The starting design was a 118-residue nanobody directed at a putative restriction endonuclease domain-containing protein from Streptomycetaceae. It lay sideways against the target's strands, using its framework as well as its CDR loops. All structures here, and all verdicts on whether a mutation strengthened, weakened or preserved binding, were computed rather than measured.

Target: MSEEQDAGSAWDALEGVRIPRGYQVEITAGKIIMTPRTAEQPGVVRGAEQQVREQLAGHGTVLSGVVVDFASPQYGYAPDLALVAPGARRNARQRFEARDLEAVLEVVPRSRQDDDFVRKQRYLAASGIPLYVVVDPAAAVCTVHSHPLQGGTYREAERVPFGNDLFLPLPGRTLVLRTDDFPAGPPTPGAGPGAGRGIVDG

Starting design: EVQLVESGGGVVQPGGSLRLSCAASGFTSDPDYMAWYRQAAGIERELIASIRDDGSTSYVDSVKGRFTISRDNSENTMYLQMNSLRAEDTGLYYCARYSRLDGGRLYWGQGTLVTVSS

Co-folded model of the target and the binder:
């Protein structure tokens, strides 16, 4: 257990442990980071997942909030939504490897996320994942990052405001997601104590 | 061989107008979706206007009331009428086209340059 955990993944120490509902989970440099999801996240993920499953028609696996293994033994991440390449298999830990993902979608919190974006971009792009989609409900915009580089960046980025179709150009096909129903909106009027965190429960 | 070719870009003074065209060739069906994207130097390419097969359109706030997207399926061409141009409209304009029946892929043109300068 401990030796394999140190050599393989911090996820091994969490085997059998349920991740709290409503949290994003990331492991980096020996830390387990659990961040509350925004209230908009479930609606975005449900809407996106349904449309992806319909268009894939059984050709590929869709993961929602499921941990994946990275080549680096010091990094772990559970994407809000991930598309697994057709024919990919789970590893010995019964998880998919990041290199077998074709796309990752992340719903970002209202707080500034530059450090989170840089870190996630580094590992996702270094894994060769073709698409990294960042959904920002506060700004009501999606950004599609593509063309991963070995240095840990995506060379291209395209901004798509909500209400427009989001294109996911995967190997051999393009998925088209409608964003008309993605939850969005201005900050709650009366932005009082805890407003940013309490808006979504309403 | 499928192709999208943009045209109509050029240099114009602030307050001026341009009409961009996107001519499609080699496609076997009408598009389900067409869009215009704009890319200024050092900035992500941004969707600015789109039109669906049912005729519905969408625009980003910065161009609403100034730009009009339209299409003519009989000539296999999409247009962007740009009025009241501003310096911040300067950039490369790309058309994009999607059709389920043409392989289910998103196709891009090579872009046409619009420069708005005093």
């Amino acid at each position: 257990m401990s030796e394999e955990q140190d050599a393989g993944s911090a996820w091994d120490a969490l085997e059998g442990v349920r991740i709290p509902r409503g949290y994003q989970v990331e492991i980096t440099a020996g830390k387990i980071i659990m961040t509350p999801r925004t209230a908009e996240q479930p609606g975005v993920v449900r809407g996106a997942e349904q449309q992806v499953r319909e268009q894939l028609a059984g050709h590929g696996t869709v993961l929602s909030g499921v941990v994946v293994d990275f080549a680096s033994p010091q990094y772990g991440y559970a994407p809000d939504l991930a598309l697994v390449a057709p024919g990919a298999r789970r590893n010995a830990r019964q998880r998919f490897e990041a290199r077998d993902l074709e796309a990752v979608l992340e719903v970002v919190p209202r707080s500034r996320q530059d450090d989170d974006f840089v870190r996630k971009q580094r590992y996702l792009a270094a894994s060769g994942i073709p698409l990294y989609v960042v959904v920002d409900p506060a700004a009501a915009v999606c950004t599609v990052h593509s063309h991963p580089l070995q240095g840990g960046t995506y060379r291209e980025a395209e901004r798509v405001p909500f209400g427009n179709d989001l294109f996911l150009p995967l190997p051999g096909r393009t998925l088209v997601l409608r964003t008309d129903d993605f939850p969005a909106g201005p900050p709650t009027p009366g932005a009082g104590p805890g407003a940013g965190r309490g808006i979504v429960d309403g | 061989e499928v192709q999208l070719v943009e045209s109509g870009g050029g240099v114009v003074q602030p307050g001026g107008s341009l009409r961009l065209s996107c001519a499609a060739s080699g496609f076997t069906s009408d598009p389900d979706y067409m869009a215009w994207y704009r890319q200024a130097a050092g900035i992500e390419r941004e969707l600015i206007a789109s039109i669906r097969d049912d005729g519905s359109t969408s625009y980003v706030d910065s161009v609403k009331g100034r730009f009009t997207i339209s299409r003519d399926n009989s000539e296999n061409t999409m247009y962007l009428q740009m009025n009241s141009l501003r310096a911040e409209d300067t950039g490369l304009y790309y058309c994009a086209r999607y059709s389920r029946l043409d392989g289910g892929r998103l196709y891009w043109g090579q872009g046409t340059l619009v420069t708005v300068s005093s």

Numbering runs sequentially along each chain, so residues named here up to 118 are the binder's and higher ones are the target's. Binder Arg45 and Leu47 paired backbone to backbone with the target strand carrying Arg159, and Arg45 formed a salt bridge with Glu158. CDR2 faced the target's polar Asn164 and Asp165, while binder Tyr33, Tyr98 and Leu106 gathered around Phe167. This design was the first to serve as the current lead.

The first mutations were R52W and L106Y. Arg52 had formed salt bridges with target Asp165 and Asp180, near the like charge of Arg178, and Leu106 had rested on Phe167. Given this pair, the binder was predicted to bind worse. No reliable placement on the target emerged, perhaps because tryptophan cannot supply arginine's charge, though L106Y may have contributed.

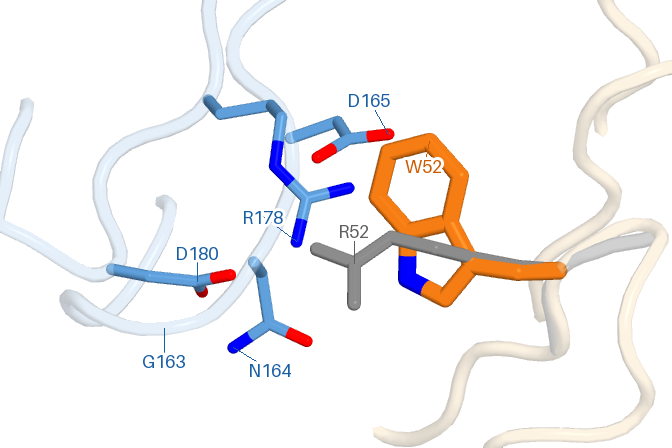
R52W is overlaid on the earlier pose near target Asp165, Arg178 and Asp180, with the old side chain gray, the new one orange and target residues blue. Each close-up shows one of several predicted models, with close polar atoms joined by dashes; the discussion ignores those that don't recur across predictions.

Y33V replaced a CDR1 tyrosine that lay against target Asp165 and Phe167. With this mutation made, predicted binding improved, and the design became the current lead. Val33 kept only the Phe167 contact, and the Ser50 hydrogen bond to Asn164 and the Trp108 contact with Glu158 disappeared. A compact hydrophobic group may suit Phe167, but the contacts do not explain the gain.

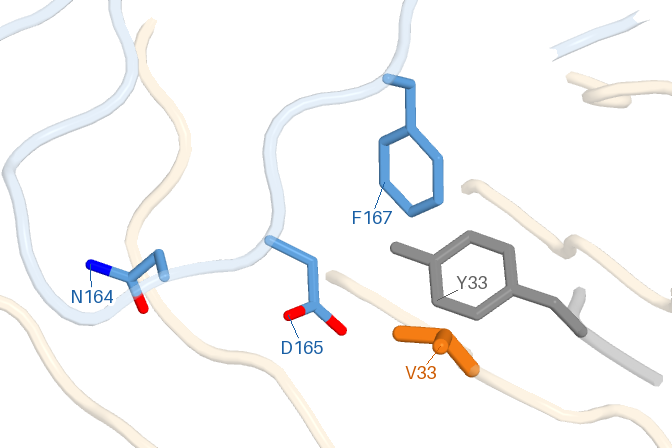
Y33V is shown with target Asn164, Asp165 and Phe167.

Consider V33L with Y59D. Val33 had touched target Phe167, while Tyr59 only grazed Asn164. The pair badly hurt predicted binding and left no dependable complex. Leucine may have crowded Phe167, or the new aspartate may have been unwelcome near an acidic patch.

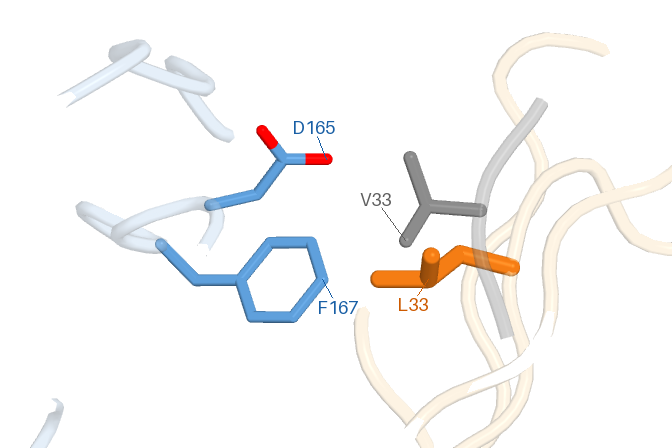
V33L is shown beside target Asp165 and Phe167.

The next design combined R52G and R105T. In the current lead, Arg52 paired with target Asp165, and Arg105 brushed Thr174. This variant's modelled binding was far weaker than the lead's. Its placement was uncertain, plausibly because glycine gave up the salt bridge and loosened CDR2.

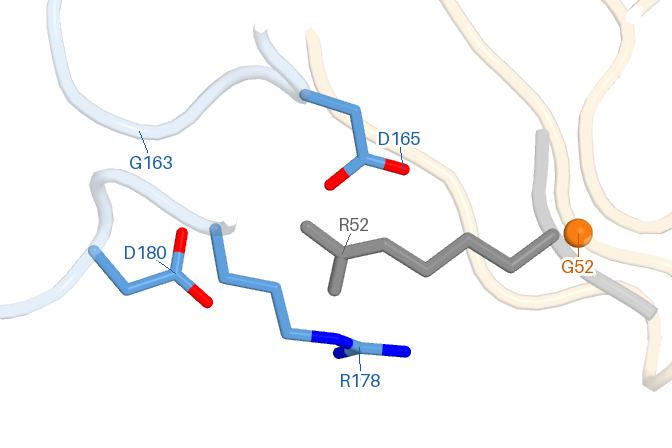
R52G is overlaid on the earlier pose near target Asp165 and Arg178.

R52Y and S58Y altered both that arginine and a CDR2 serine hydrogen-bonded to target Asn164 and the Gly163 backbone. Given both, the binder was expected to bind much worse. No clear pose formed, and two aromatic rings may have been too bulky for this polar corner.

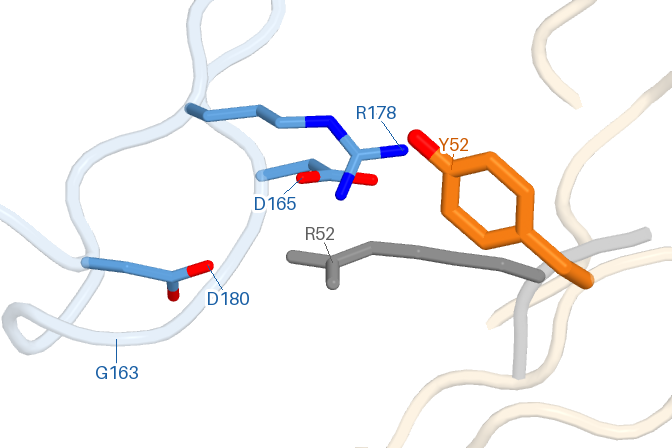
R52Y is overlaid on the earlier pose near target Gly163, Asp165 and Arg178.

R52S again replaced the partner of Asp165, now alongside Y98W. Tyr98, in CDR3, had contacted target Phe167, Thr174 and Val176 and hydrogen-bonded to the Thr174 backbone. With these mutations made, predicted binding was severely compromised, and no contacts could be trusted. Serine probably could not reach Asp165, and tryptophan may not have fitted the tyrosine's space.

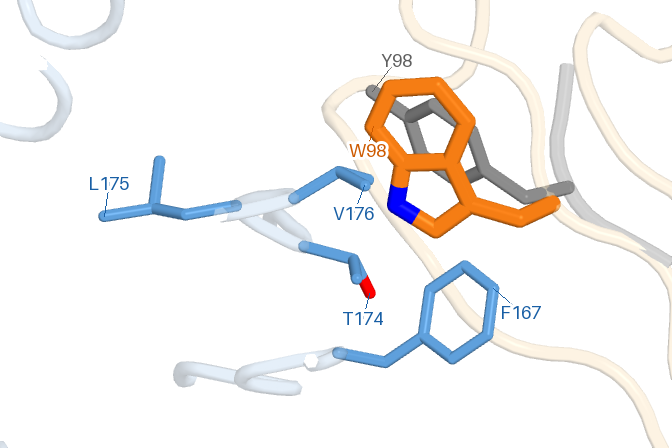
Y98W is overlaid on the earlier pose near target Phe167, Thr174 and Val176.

Take next R52Y with S58T, at the positions that bonded to target Asp165, Gly163 and Asn164. The pair greatly reduced computed binding, leaving the pose unresolved. Threonine preserves serine's hydroxyl, so suspicion fell more on the missing arginine.

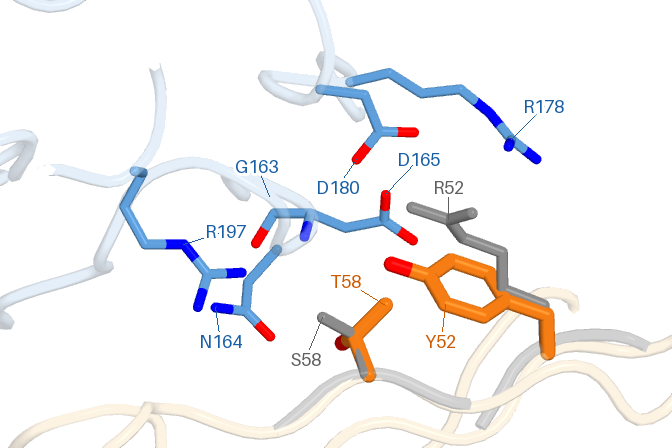
R52Y and S58T are overlaid on the earlier pose near target Gly163, Asn164 and Asp165.

R52I and L106Y replaced the salt-bridging arginine and a leucine that touched target Phe167 and made a backbone hydrogen bond with Thr174. This design's predicted binding fell far below the current lead's. It found no convincing position, possibly because isoleucine left Asp165 facing a nonpolar group.

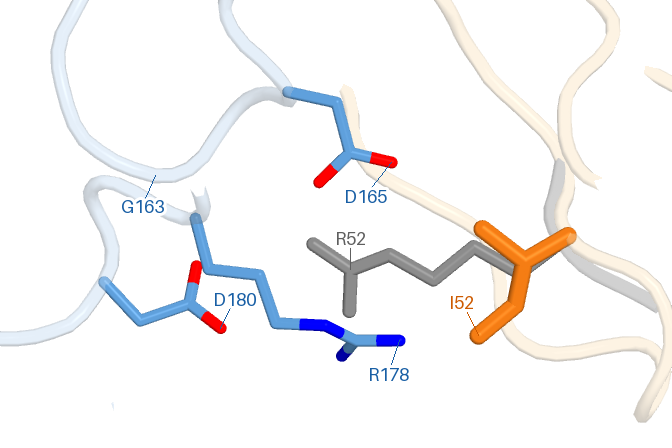
R52I is overlaid on the earlier pose near target Asp165, Arg178 and Asp180.

R52H changed only the residue paired with target Asp165. Given histidine there, the binder was predicted to bind far worse, with no settled pose. This time the loss belonged to position 52 alone. Histidine is shorter than arginine and mostly neutral, suggesting a need for reach and positive charge that fits every substitution tried there.

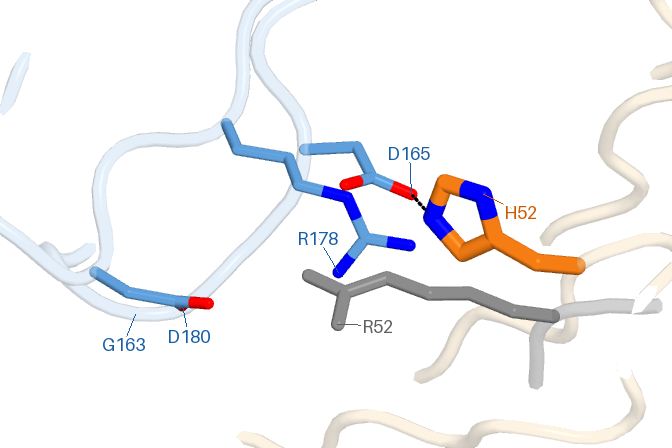
R52H is shown with target Asp165, Arg178 and Asp180.

Y98M, by itself, exchanged the ring that lay across target Phe167, Thr174 and Val176 for a flexible chain. With it, modelled binding was heavily impaired and the complex poorly defined. Losing the ring's packing and the hydrogen bond to Thr174 was a likely cost in this sequence.

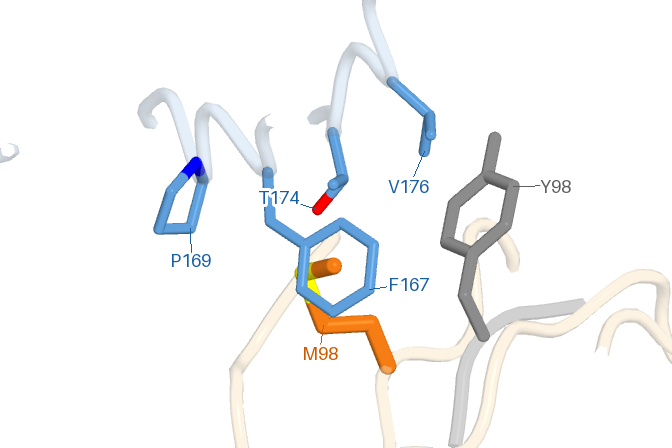
Y98M is shown with target Phe167, Thr174 and Val176.

Now consider Y98M together with R105N, which replaced an arginine that only skimmed target Thr174. The pair helped predicted binding and was carried into the current lead. Met98 touched Thr174, and Asn105 lay lightly against Gly172, Arg173 and Thr174. Binder Ala35, Glu46 and Leu106 gained contacts with Phe167, Pro161 and Pro169 respectively, while Ser58 lost its bond to Gly163. Since Y98M alone had fared poorly, R105N made the difference alongside Met98. Removing a positive charge near Arg173 may have let CDR3 settle differently.

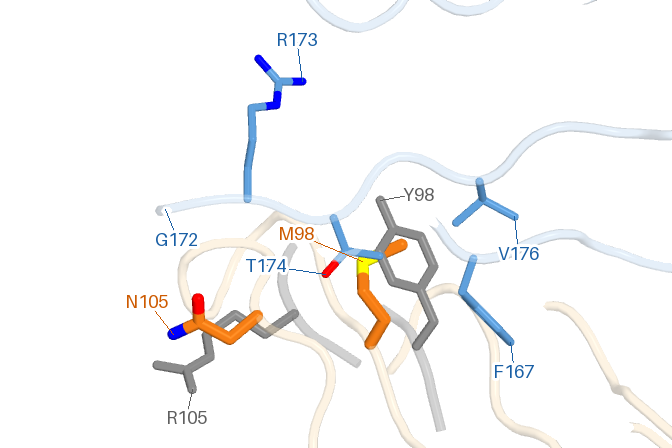
Y98M and R105N are shown with target Phe167, Gly172, Arg173 and Thr174.

S58G and N105L replaced the serine bonded to target Asn164 and the asparagine loosely touching Gly172 through Thr174. This variant's computed binding was much weaker than the current lead's. Gly58 made no lasting contact and Leu105 only grazed Thr174, although Leu47 gained a contact with Val160. Either the lost hydrogen bond or a poorly buried leucine could have been responsible.

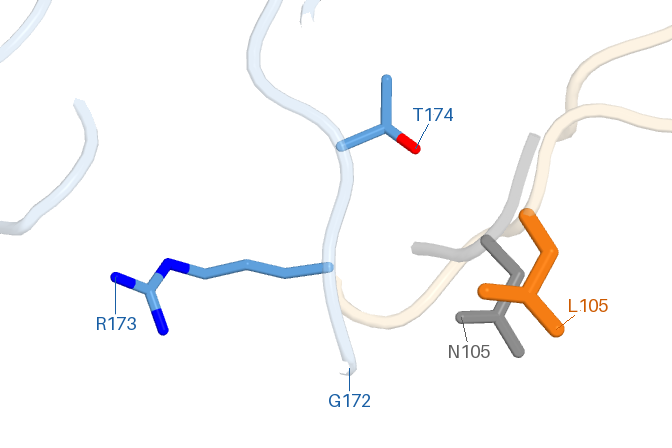
N105L is shown beside target Gly172, Arg173 and Thr174.

S50N and S58V changed two CDR2 serines, the first scarcely reaching target Asp165 and the second hydrogen-bonded to Asn164. Given both, the binder was predicted to bind far better, and it became the current lead. Asn50 hydrogen-bonded to Asp165 and pressed against both it and Phe167. Val58 rested on Asn164, while Leu47 exchanged its Asn164 contact for Val160. The longer amide at position 50 apparently spanned a gap that serine could not.

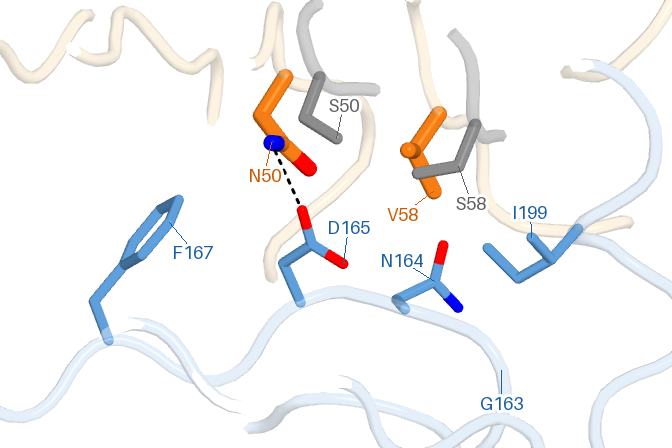
S50N and S58V are shown with target Asn164, Asp165 and Phe167.

V58S restored serine where valine had leaned on target Asn164. With this reversal, predicted binding was essentially untouched, and the current lead kept Val58. Ser58 again hydrogen-bonded to Asn164, and Asn50 gained a bond to the Asp165 backbone but left Phe167. Val33 and Leu47 picked up Val176 and Asn164 respectively. Because either residue served at position 58, the preceding gain appeared to come mainly from S50N.

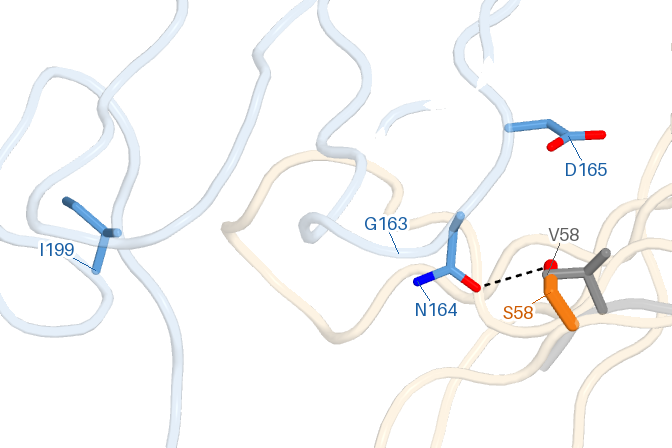
V58S is shown with target Gly163, Asn164 and Asp165.

Turn to the other reversal, N50S, at the asparagine engaging target Asp165 and Phe167. It sharply reduced predicted binding and gave no trustworthy pose. Serine was probably too short to hold Asp165, and Val58 had no hydroxyl to compensate at Asn164.

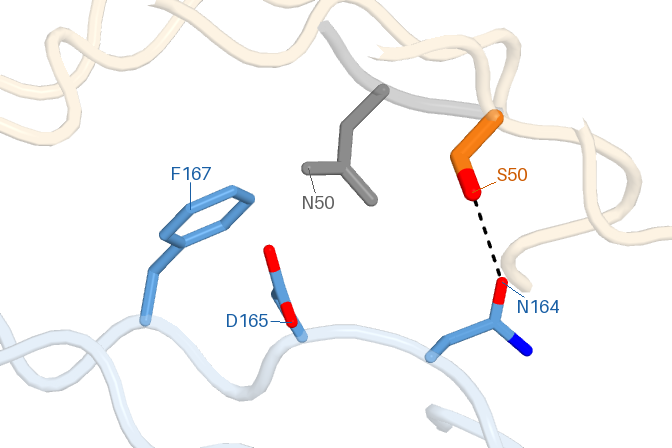
N50S is shown with target Asn164, Asp165 and Phe167.

G104I added a branched side chain to a CDR3 glycine that made a backbone hydrogen bond with target Thr174. This design's modelled binding was far weaker than the current lead's. The bond survived, and Leu47 and Met98 even gained contacts with Asn164 and Phe167, so the contacts do not explain the loss. The loop may need glycine's backbone freedom.

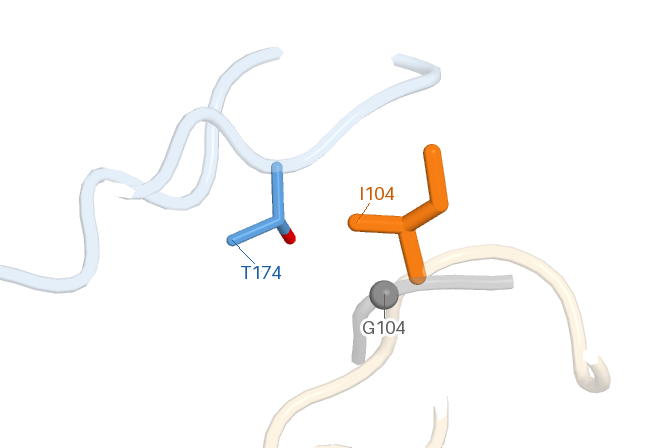
G104I is shown beside target Thr174, with the earlier binder overlaid on the new pose.

V58N and L106V changed residues resting on target Asn164 and Pro169 respectively. Given these, the binder was expected to bind much worse, and it could not be placed reliably. Valine may have fallen short of Pro169, though the effect of Asn58 could not be separated.

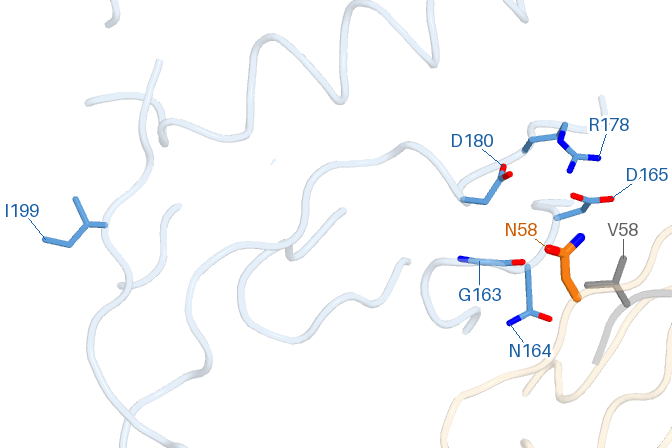
V58N is shown with target Gly163, Asn164 and Asp165.

V58S was then paired with D102P. Val58 had touched target Asn164, whereas Asp102, in CDR3, had no consistent target contact. With both made, predicted binding was severely compromised and the pose indeterminate. V58S alone had been neutral, which pointed to proline, perhaps through distortion of the loop.

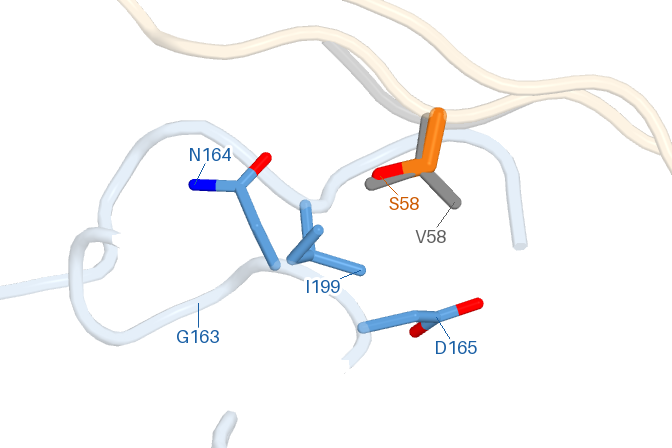
V58S is overlaid on the earlier pose near target Gly163, Asn164 and Asp165.

The best design overall carried Y33V, S50N, S58V, Y98M and R105N, and was predicted to bind far better than the start, with a confidently modelled interface.

Final design: EVQLVESGGGVVQPGGSLRLSCAASGFTSDPDVMAWYRQAAGIERELIANIRDDGSTVYVDSVKGRFTISRDNSENTMYLQMNSLRAEDTGLYYCARMSRLDGGNLYWGQGTLVTVSS

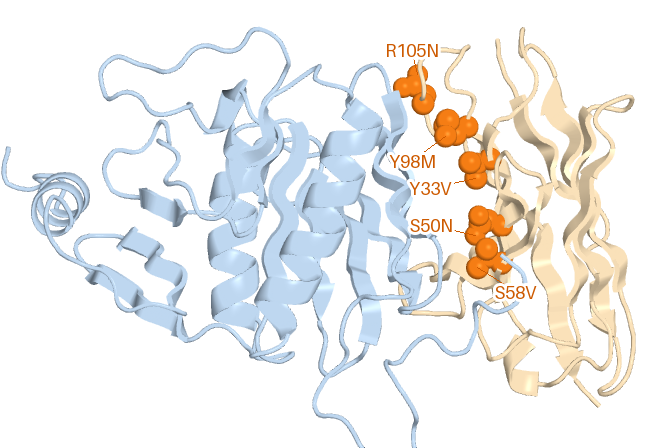
The final complex is shown with the target pale blue, the binder pale orange and the mutated side chains as orange spheres.

For this target, the predictions favored a binder whose framework, at Arg45 and Leu47, paired with the backbone of target Arg159, with Arg45 also bridging to Glu156 and Glu158, although those binder positions were never varied. In CDR2 they favored a long, positive Arg52 and an Asn50 amide, both directed at target Asp165. With Asn50 present, either valine or serine served at position 58. Around target Phe167, Pro169 and Thr174, they favored a compact Val33, retained Leu106, and accepted Met98 when Asn105 accompanied it. They argued against replacing Arg52, shortening Asn50, putting a bulky residue at Gly104 or introducing proline at position 102, even though that position made no steady contact with the target.